Reshaping a minibinder against a thioredoxin-dependent peroxiredoxin

The surface our binder covered was made mostly of loops, with a little helix and strand, and it offered leucines and isoleucine alongside charged and polar side chains. It belonged to our target, a thioredoxin-dependent peroxiredoxin from Synechococcales.

Here is the target's sequence: MSLDIGEKIPYFSLADQEGKQRSNKDIKGKPLVLFFYPKDDTPGCTAEACGFRDKYDLFQIFGAVVWGVSNDSQDSHRKFADKNKLPFPLLCDEDNSLRKQFGVPKVLGLIDGRVTFIMDSEGIIRYVFNDLLNGPQHVTEALRVLENIR

We began with this helical minibinder of 85 residues: MEREEAFRRELVEVFKEQVKYYLKLKKEGYSNEEADEILYKIQGEKFIYKLYKILKKYINEEISDDDLEDLFILIFDEAVKEAKQ

This is the structural model for those sequences.
């Protein structure tokens, strides 16, 4: 099933919307918020991503890195990020390999799930929030957890 | 056009039924994971069968898994919006 609280995340490296490789090794010493979402440019995912954007200053105050993940192409991610002025990387998980590594399940057996993992500065999972219906709640939960892991 | 709208409408109604039941379980105090498991256990086969029937009625050609998933994501978002009304 999903990776869980207390587990160390595996090594990964994926291109973002600008073609830059992003790896958990490059953010040592910083908390990571990694949010998996079903698809670019849909109402639920737009609300979620914009929520992270609207609170981005708070994540920066916590020293946290915020990365989004879906199986959309680099071009799709770039358009989505440009349209919504997203200030954070969107990782191109086109074959769903990262999603599988984290054990993010399909909802109803059909739709890639919406799950946010919050890791501390050592890469240990401190919280997993799984909610397909309420994208913006992922932002609230991530901020709550980051405040408590200081 | 009318056929496409009928297809979309039938899909939204089936997804909305699932979303409403999920929301009811959440209101009763179940966690997200508990609600998903209960929904799948109680409704999963009926839900999949209903989807299959709708797809057979409207789709005569092969459709890729990716295109089908993209469609279902859009339908799901609409169903959530309607279920919360």

Every structure and outcome that follows was computed, and none was measured. In each round, a script made one or two swaps in the parent, meaning the best binder so far, and the variant was compared with that parent.

1. With tryptophan in place of Phe15 and arginine in place of Glu69, the predicted interaction suffered. In the parent, Phe15 on the first helix lay against target Leu108, and Glu69 on the third sat near the like-charged target Asp112. The variant could not be placed reliably, and neither swap could be singled out.

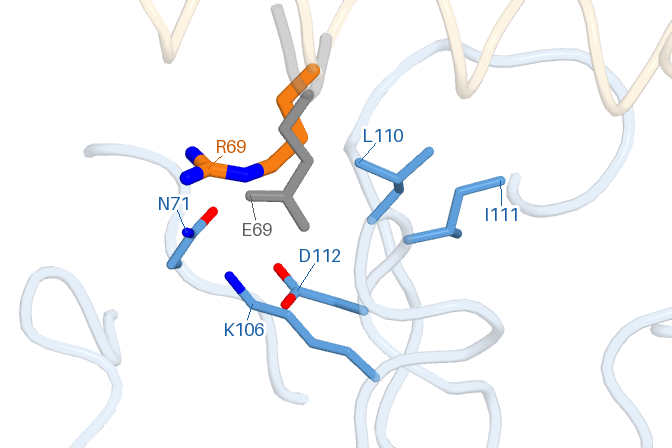
Arginine in place of Glu69 near target Lys106 and Asp112, with the old side chain gray, the new one orange and target residues blue. Only one of the repeated predictions is pictured each time, with dashes for its possible hydrogen bonds; the discussion ignores those that don't recur across predictions.

2. Given alanine in place of Leu74, the binder was predicted to be a looser partner. The leucine, on the third helix, had rested against target Thr42. Alanine may have been too short to cover that spot, though the variant's binding position was uncertain.

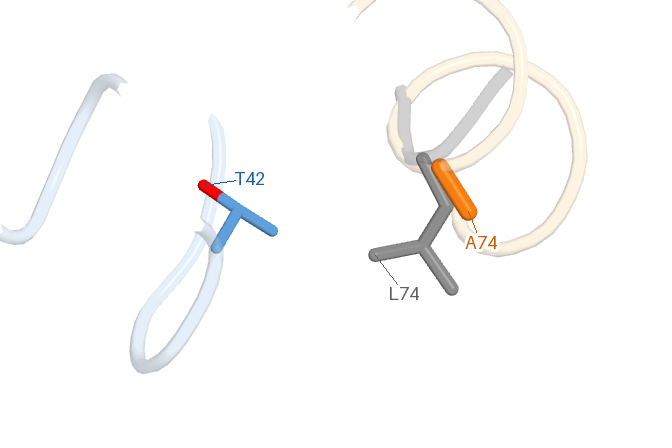
Alanine in place of Leu74, beside target Thr42.

3. Carrying alanine in place of Leu39 and threonine in place of Glu69, the binder roughly matched the parent in modelled binding, so the parent stayed. Position 39, on the second helix, let go of target Leu108, but binder Tyr40 took up contact there, perhaps compensating. Threonine removed the like charge near target Asp112 and made no lasting contact.

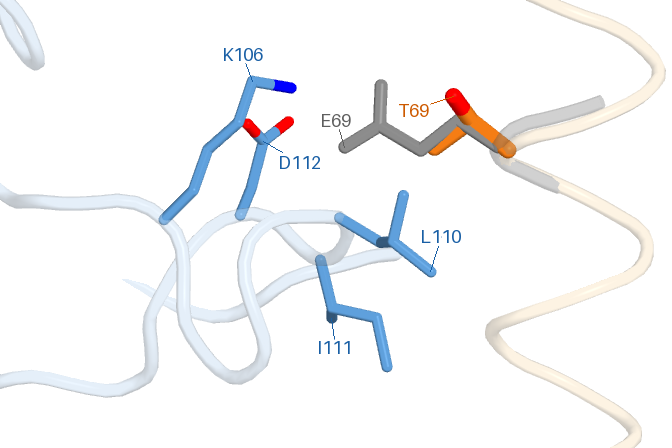
Threonine in place of Glu69, with target Lys106 and Asp112.

4. The variant with glutamate in place of Tyr22 and proline in place of Glu69 was predicted to perform worse than the parent, and it found no convincing fit. Tyr22 had leaned on target Leu133, a poor neighbor for a charge, and proline tends to disrupt helices. Either could have been responsible.

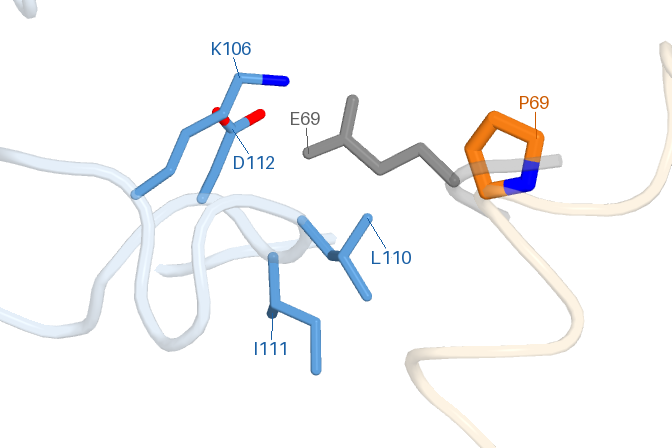
Proline in place of Glu69, with target Lys106 and Asp112.

5. According to the model, glutamine in place of Ile73 and tryptophan in place of Phe76 decreased binding. From the third helix, Ile73 had touched target Pro38, Lys39 and Thr42, while Phe76 nestled among target Leu108, Ile111, Leu132 and Leu133. No dependable arrangement emerged, but added polarity or an oversized ring might have spoiled that packing.

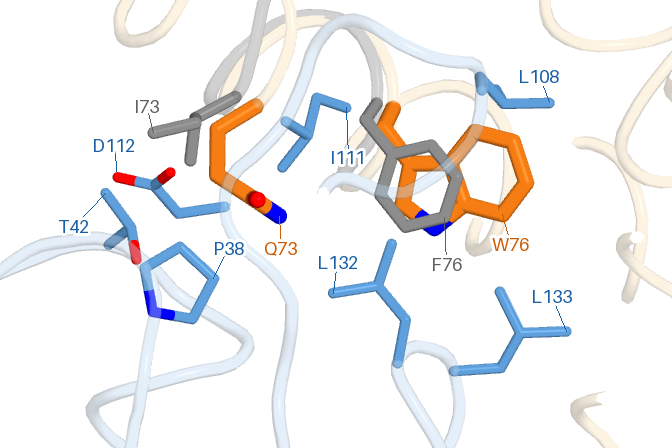
Glutamine in place of Ile73 and tryptophan in place of Phe76, laid onto the parent's pose, with target Pro38, Thr42, Leu108, Ile111, Leu132 and Leu133.

6. As a result of methionine in place of Phe47 and glutamate in place of Leu74, predicted affinity fell. Phe47, on the second helix, had covered target Leu108 and Leu110, and Leu74 had met target Thr42. With both changed and no trustworthy structure, the cause remained open.

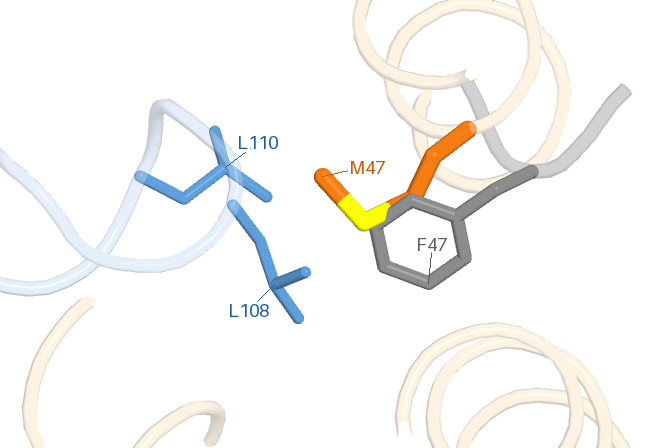
Methionine in place of Phe47, with target Leu108 and Leu110.

7. With methionine in place of Tyr22 and valine in place of Leu39, the computed interaction benefited. Position 22 traded target Leu133 for target Leu108, which the shorter Val39 now only grazed. Elsewhere, binder Lys26 gained a salt bridge to target Asp131, and binder Asp36 met target Val107 and hydrogen-bonded to the backbone of target Leu108. Perhaps the smaller side chains let the helices settle differently. Both swaps went forward.

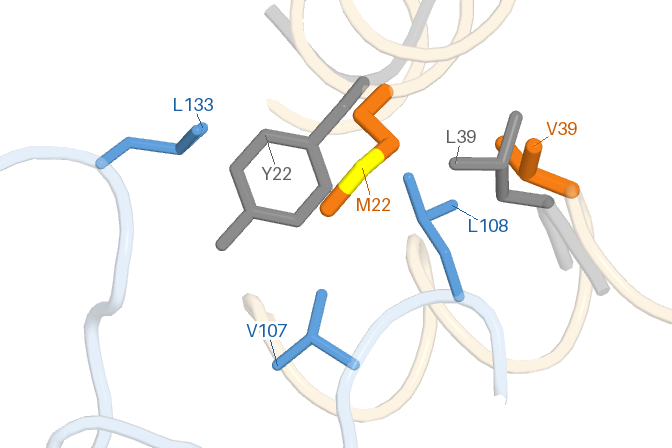
Methionine in place of Tyr22 and valine in place of Leu39, with target Val107, Leu108 and Leu133.

8. Given tyrosine in place of Phe47 and isoleucine in place of Glu69, the binder was expected to be an essentially unchanged partner, and the parent stayed. Tyrosine kept the contacts with target Leu108 and Leu110 and added a hydrogen bond to the former's backbone. Isoleucine merely brushed target Leu110, giving up a salt bridge to target Lys106 and both a backbone hydrogen bond and a charge repulsion at target Asp112. Gains and losses may have cancelled.

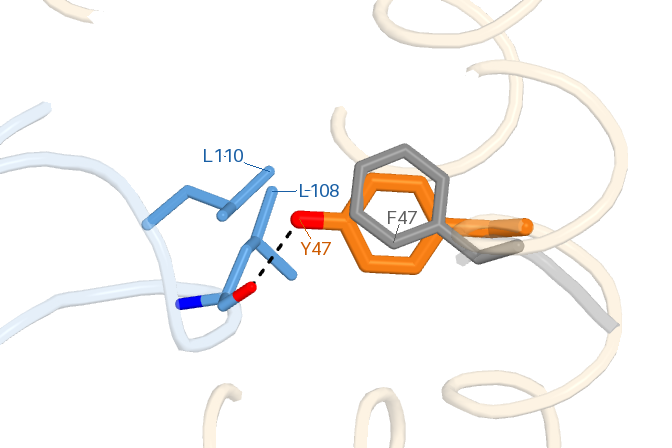
Tyrosine in place of Phe47, with target Leu108 and Leu110.

9. Carrying tryptophan in place of Phe15 and lysine in place of Asp77, the binder formed a far weaker predicted interaction than the parent, with no reliable placement. Phe15 had touched target Leu108, while Asp77 had met target Pro43 and hydrogen-bonded to the backbone of target Gly44. Those two residues began a helix, a setting that generally suits aspartate better than lysine, though tryptophan's bulk could also have mattered.

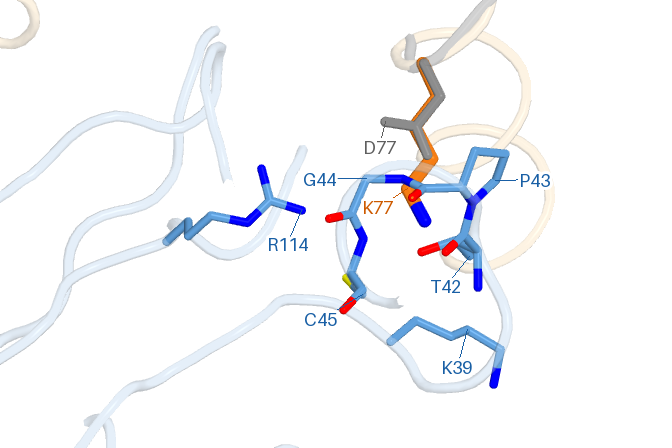
Lysine in place of Asp77, laid onto the parent's pose, with target Thr42, Pro43, Gly44 and Arg114.

10. The variant with alanine in place of Asn32 was predicted to perform far better than the parent, and it took over. This second-helix position kept its contact with target Asp131 but lost a hydrogen bond to the backbone of target Asn130. The contacts did not explain the gain; alanine's small size or preference for helices may have contributed.

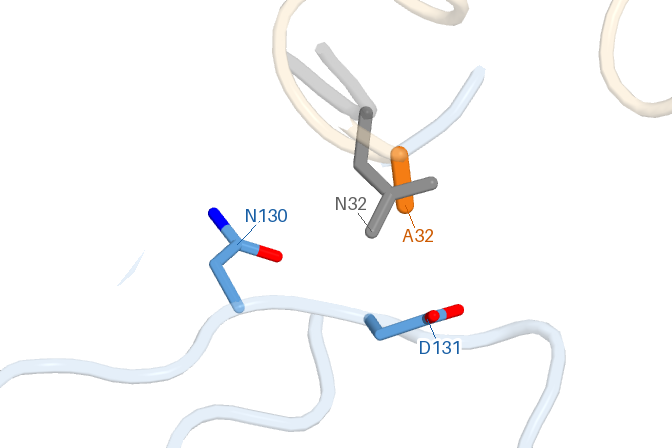
Alanine in place of Asn32, with target Asn130 and Asp131.

11. According to the model, glutamate in place of Lys20 and methionine in place of Phe47 increased binding, and both were kept. Position 20 had no consistent target contact before or after, and methionine covered target Leu108 and Leu110 as the ring had. Binder Phe15 and Leu23 gained contacts with target Leu110 and Leu133, respectively, while binder Glu33, Glu69 and Ile73 each gave up an interaction. The packing may have readjusted, but neither swap could claim the credit.

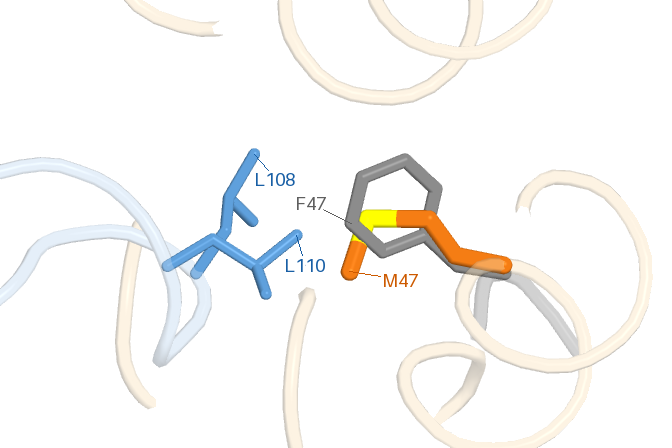
Methionine in place of Phe47, beside target Leu108 and Leu110.

12. With glutamate in place of Leu74, predicted affinity held, and the parent stayed. Both side chains only skimmed target Thr42. This variant contained both swaps from round 6, so their effect apparently depended on the rest of the binder.

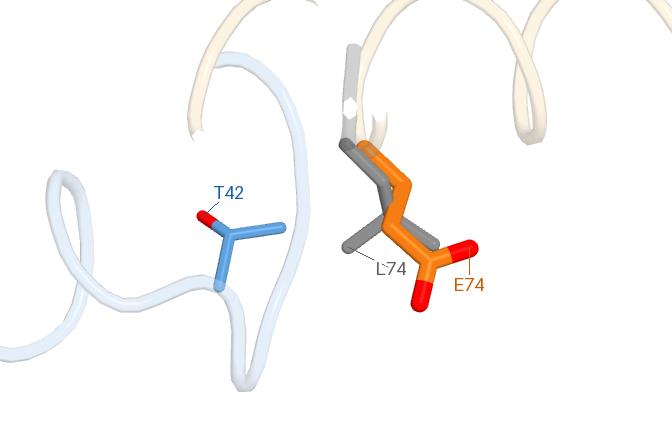
Glutamate in place of Leu74, beside target Thr42.

13. With glutamate in place of Gln18, the modelled interaction was essentially unaffected, and the swap was dropped. Both residues reached from the first helix to target Leu108, suggesting that their shared shape mattered more than charge.

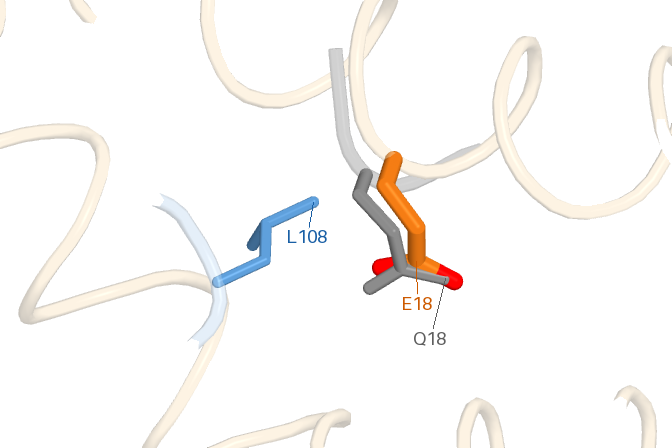
Glutamate in place of Gln18, beside target Leu108.

14. Given histidine in place of Lys84, the binder was predicted to be much the same partner, so the parent remained. Near the end of the third helix, lysine had hydrogen-bonded to the backbone of target Leu133, which histidine scarcely reached. That bond seemed to contribute little.

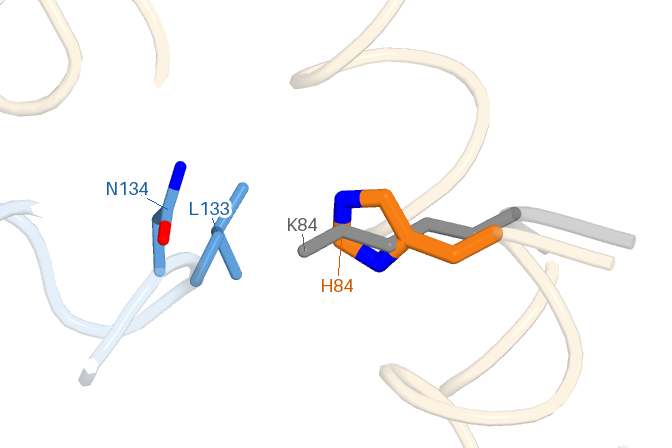
Histidine in place of Lys84, with target Leu133 and Asn134.

15. Carrying tyrosine in place of Phe15 and methionine in place of Phe72, the binder formed a far weaker computed interaction than the parent. Position 15 left target Leu110 and Ile111 for Leu108, and position 72 left target Leu110 and only grazed Ile111. Binder Met47 also lost target Leu110, and binder Phe76 lost target Leu108. The added hydroxyl, the missing ring or both apparently unsettled the hydrophobic cluster.

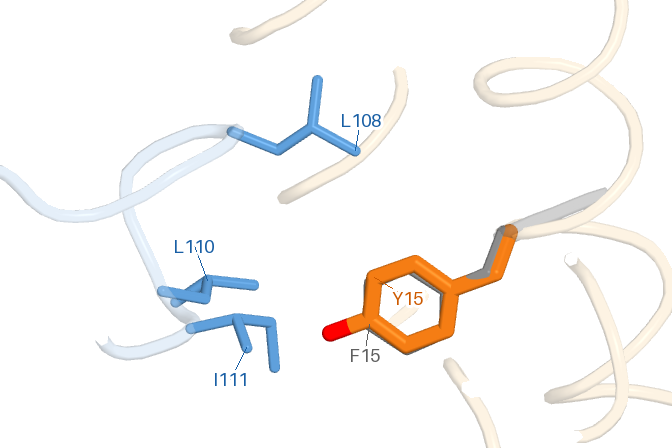
Tyrosine in place of Phe15, with target Leu108, Leu110 and Ile111.

16. The variant with glycine in place of Asp36 and lysine in place of Asp66 was predicted to perform better, and it became the parent. Glycine gave up contact with target Val107 and the backbone hydrogen bond to target Leu108. Position 66, previously without a lasting contact, put a positive charge near target Lys39. Neither change looked helpful locally. However, binder Glu33 regained target Asn130, binder Val39 settled against target Leu108, and binder Glu69 escaped the like charge of target Asp112, so the benefit may have been indirect.

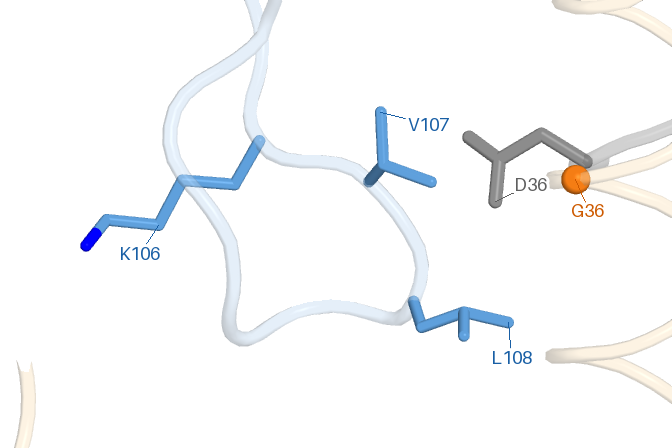
Glycine in place of Asp36, with target Lys106, Val107 and Leu108.

17. According to the model, methionine in place of Phe15 decreased binding. The ring had pressed against target Leu110 and Ile111, whereas methionine only brushed target Leu108 and Leu110. Binder Leu23 lost target Leu133, although binder Asp77 gained a hydrogen bond to target Thr42. This lone swap suggested that a flexible chain filled the space less well than phenylalanine.

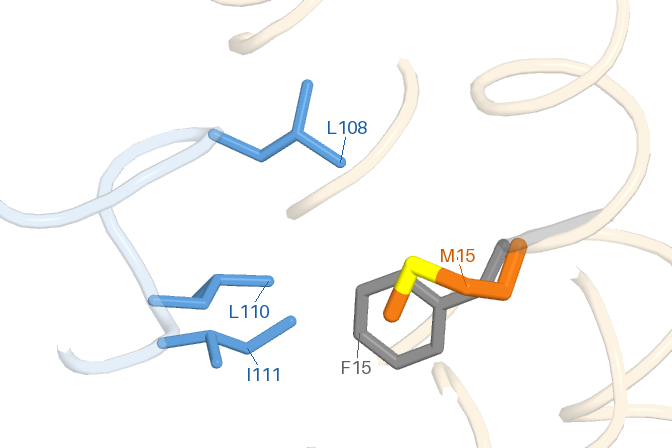
Methionine in place of Phe15, with target Leu108, Leu110 and Ile111.

The best design overall was therefore the one from round 16, carrying Glu20, Met22, Ala32, Gly36, Val39, Met47 and Lys66. Its interface was confidently modelled, and its predicted binding was far better than that of the starting design.

Here is its sequence: MEREEAFRRELVEVFKEQVEYMLKLKKEGYSAEEAGEIVYKIQGEKMIYKLYKILKKYINEEISDKDLEDLFILIFDEAVKEAKQ

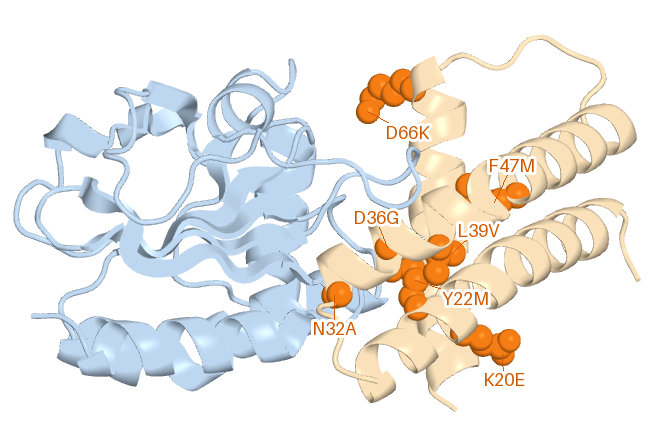
The whole final complex, with the target pale blue, the binder pale orange and the side chains that differ from the start as orange spheres.

So what did this target want? The predictions favored hydrophobic cover for its loop residues Leu108, Leu110, Ile111, Leu132 and Leu133. The binder supplied that with phenylalanines at 15, 72 and 76, surrounded by Met22, Leu23, Val39, Tyr40, Met47 and Val80, while binder Ile73 covered target Pro38. Around that patch, binder Lys26, Glu69 and Asp70 formed salt bridges with target Asp131, Lys106 and Lys39, respectively, and binder Asp77 hydrogen-bonded to the backbone of target Gly44.

Among single swaps, the predictions most clearly favored a small alanine at binder position 32. The other gains came in pairs: Met22 with Val39, Glu20 with Met47, and Gly36 with Lys66. The binder tolerated glutamate at 18, histidine at 84 and, in a later parent, glutamate at 74.

As for what to avoid in the binder, the predictions went against alanine at 74 and methionine at 15. On the evidence of paired swaps only, they also discouraged tryptophan or tyrosine at 15, glutamate at 22, proline at 69, methionine at 72, glutamine at 73, tryptophan at 76 and lysine at 77. Overall, they favored keeping the close nonpolar fit around the target's loops over preserving every hydrogen bond.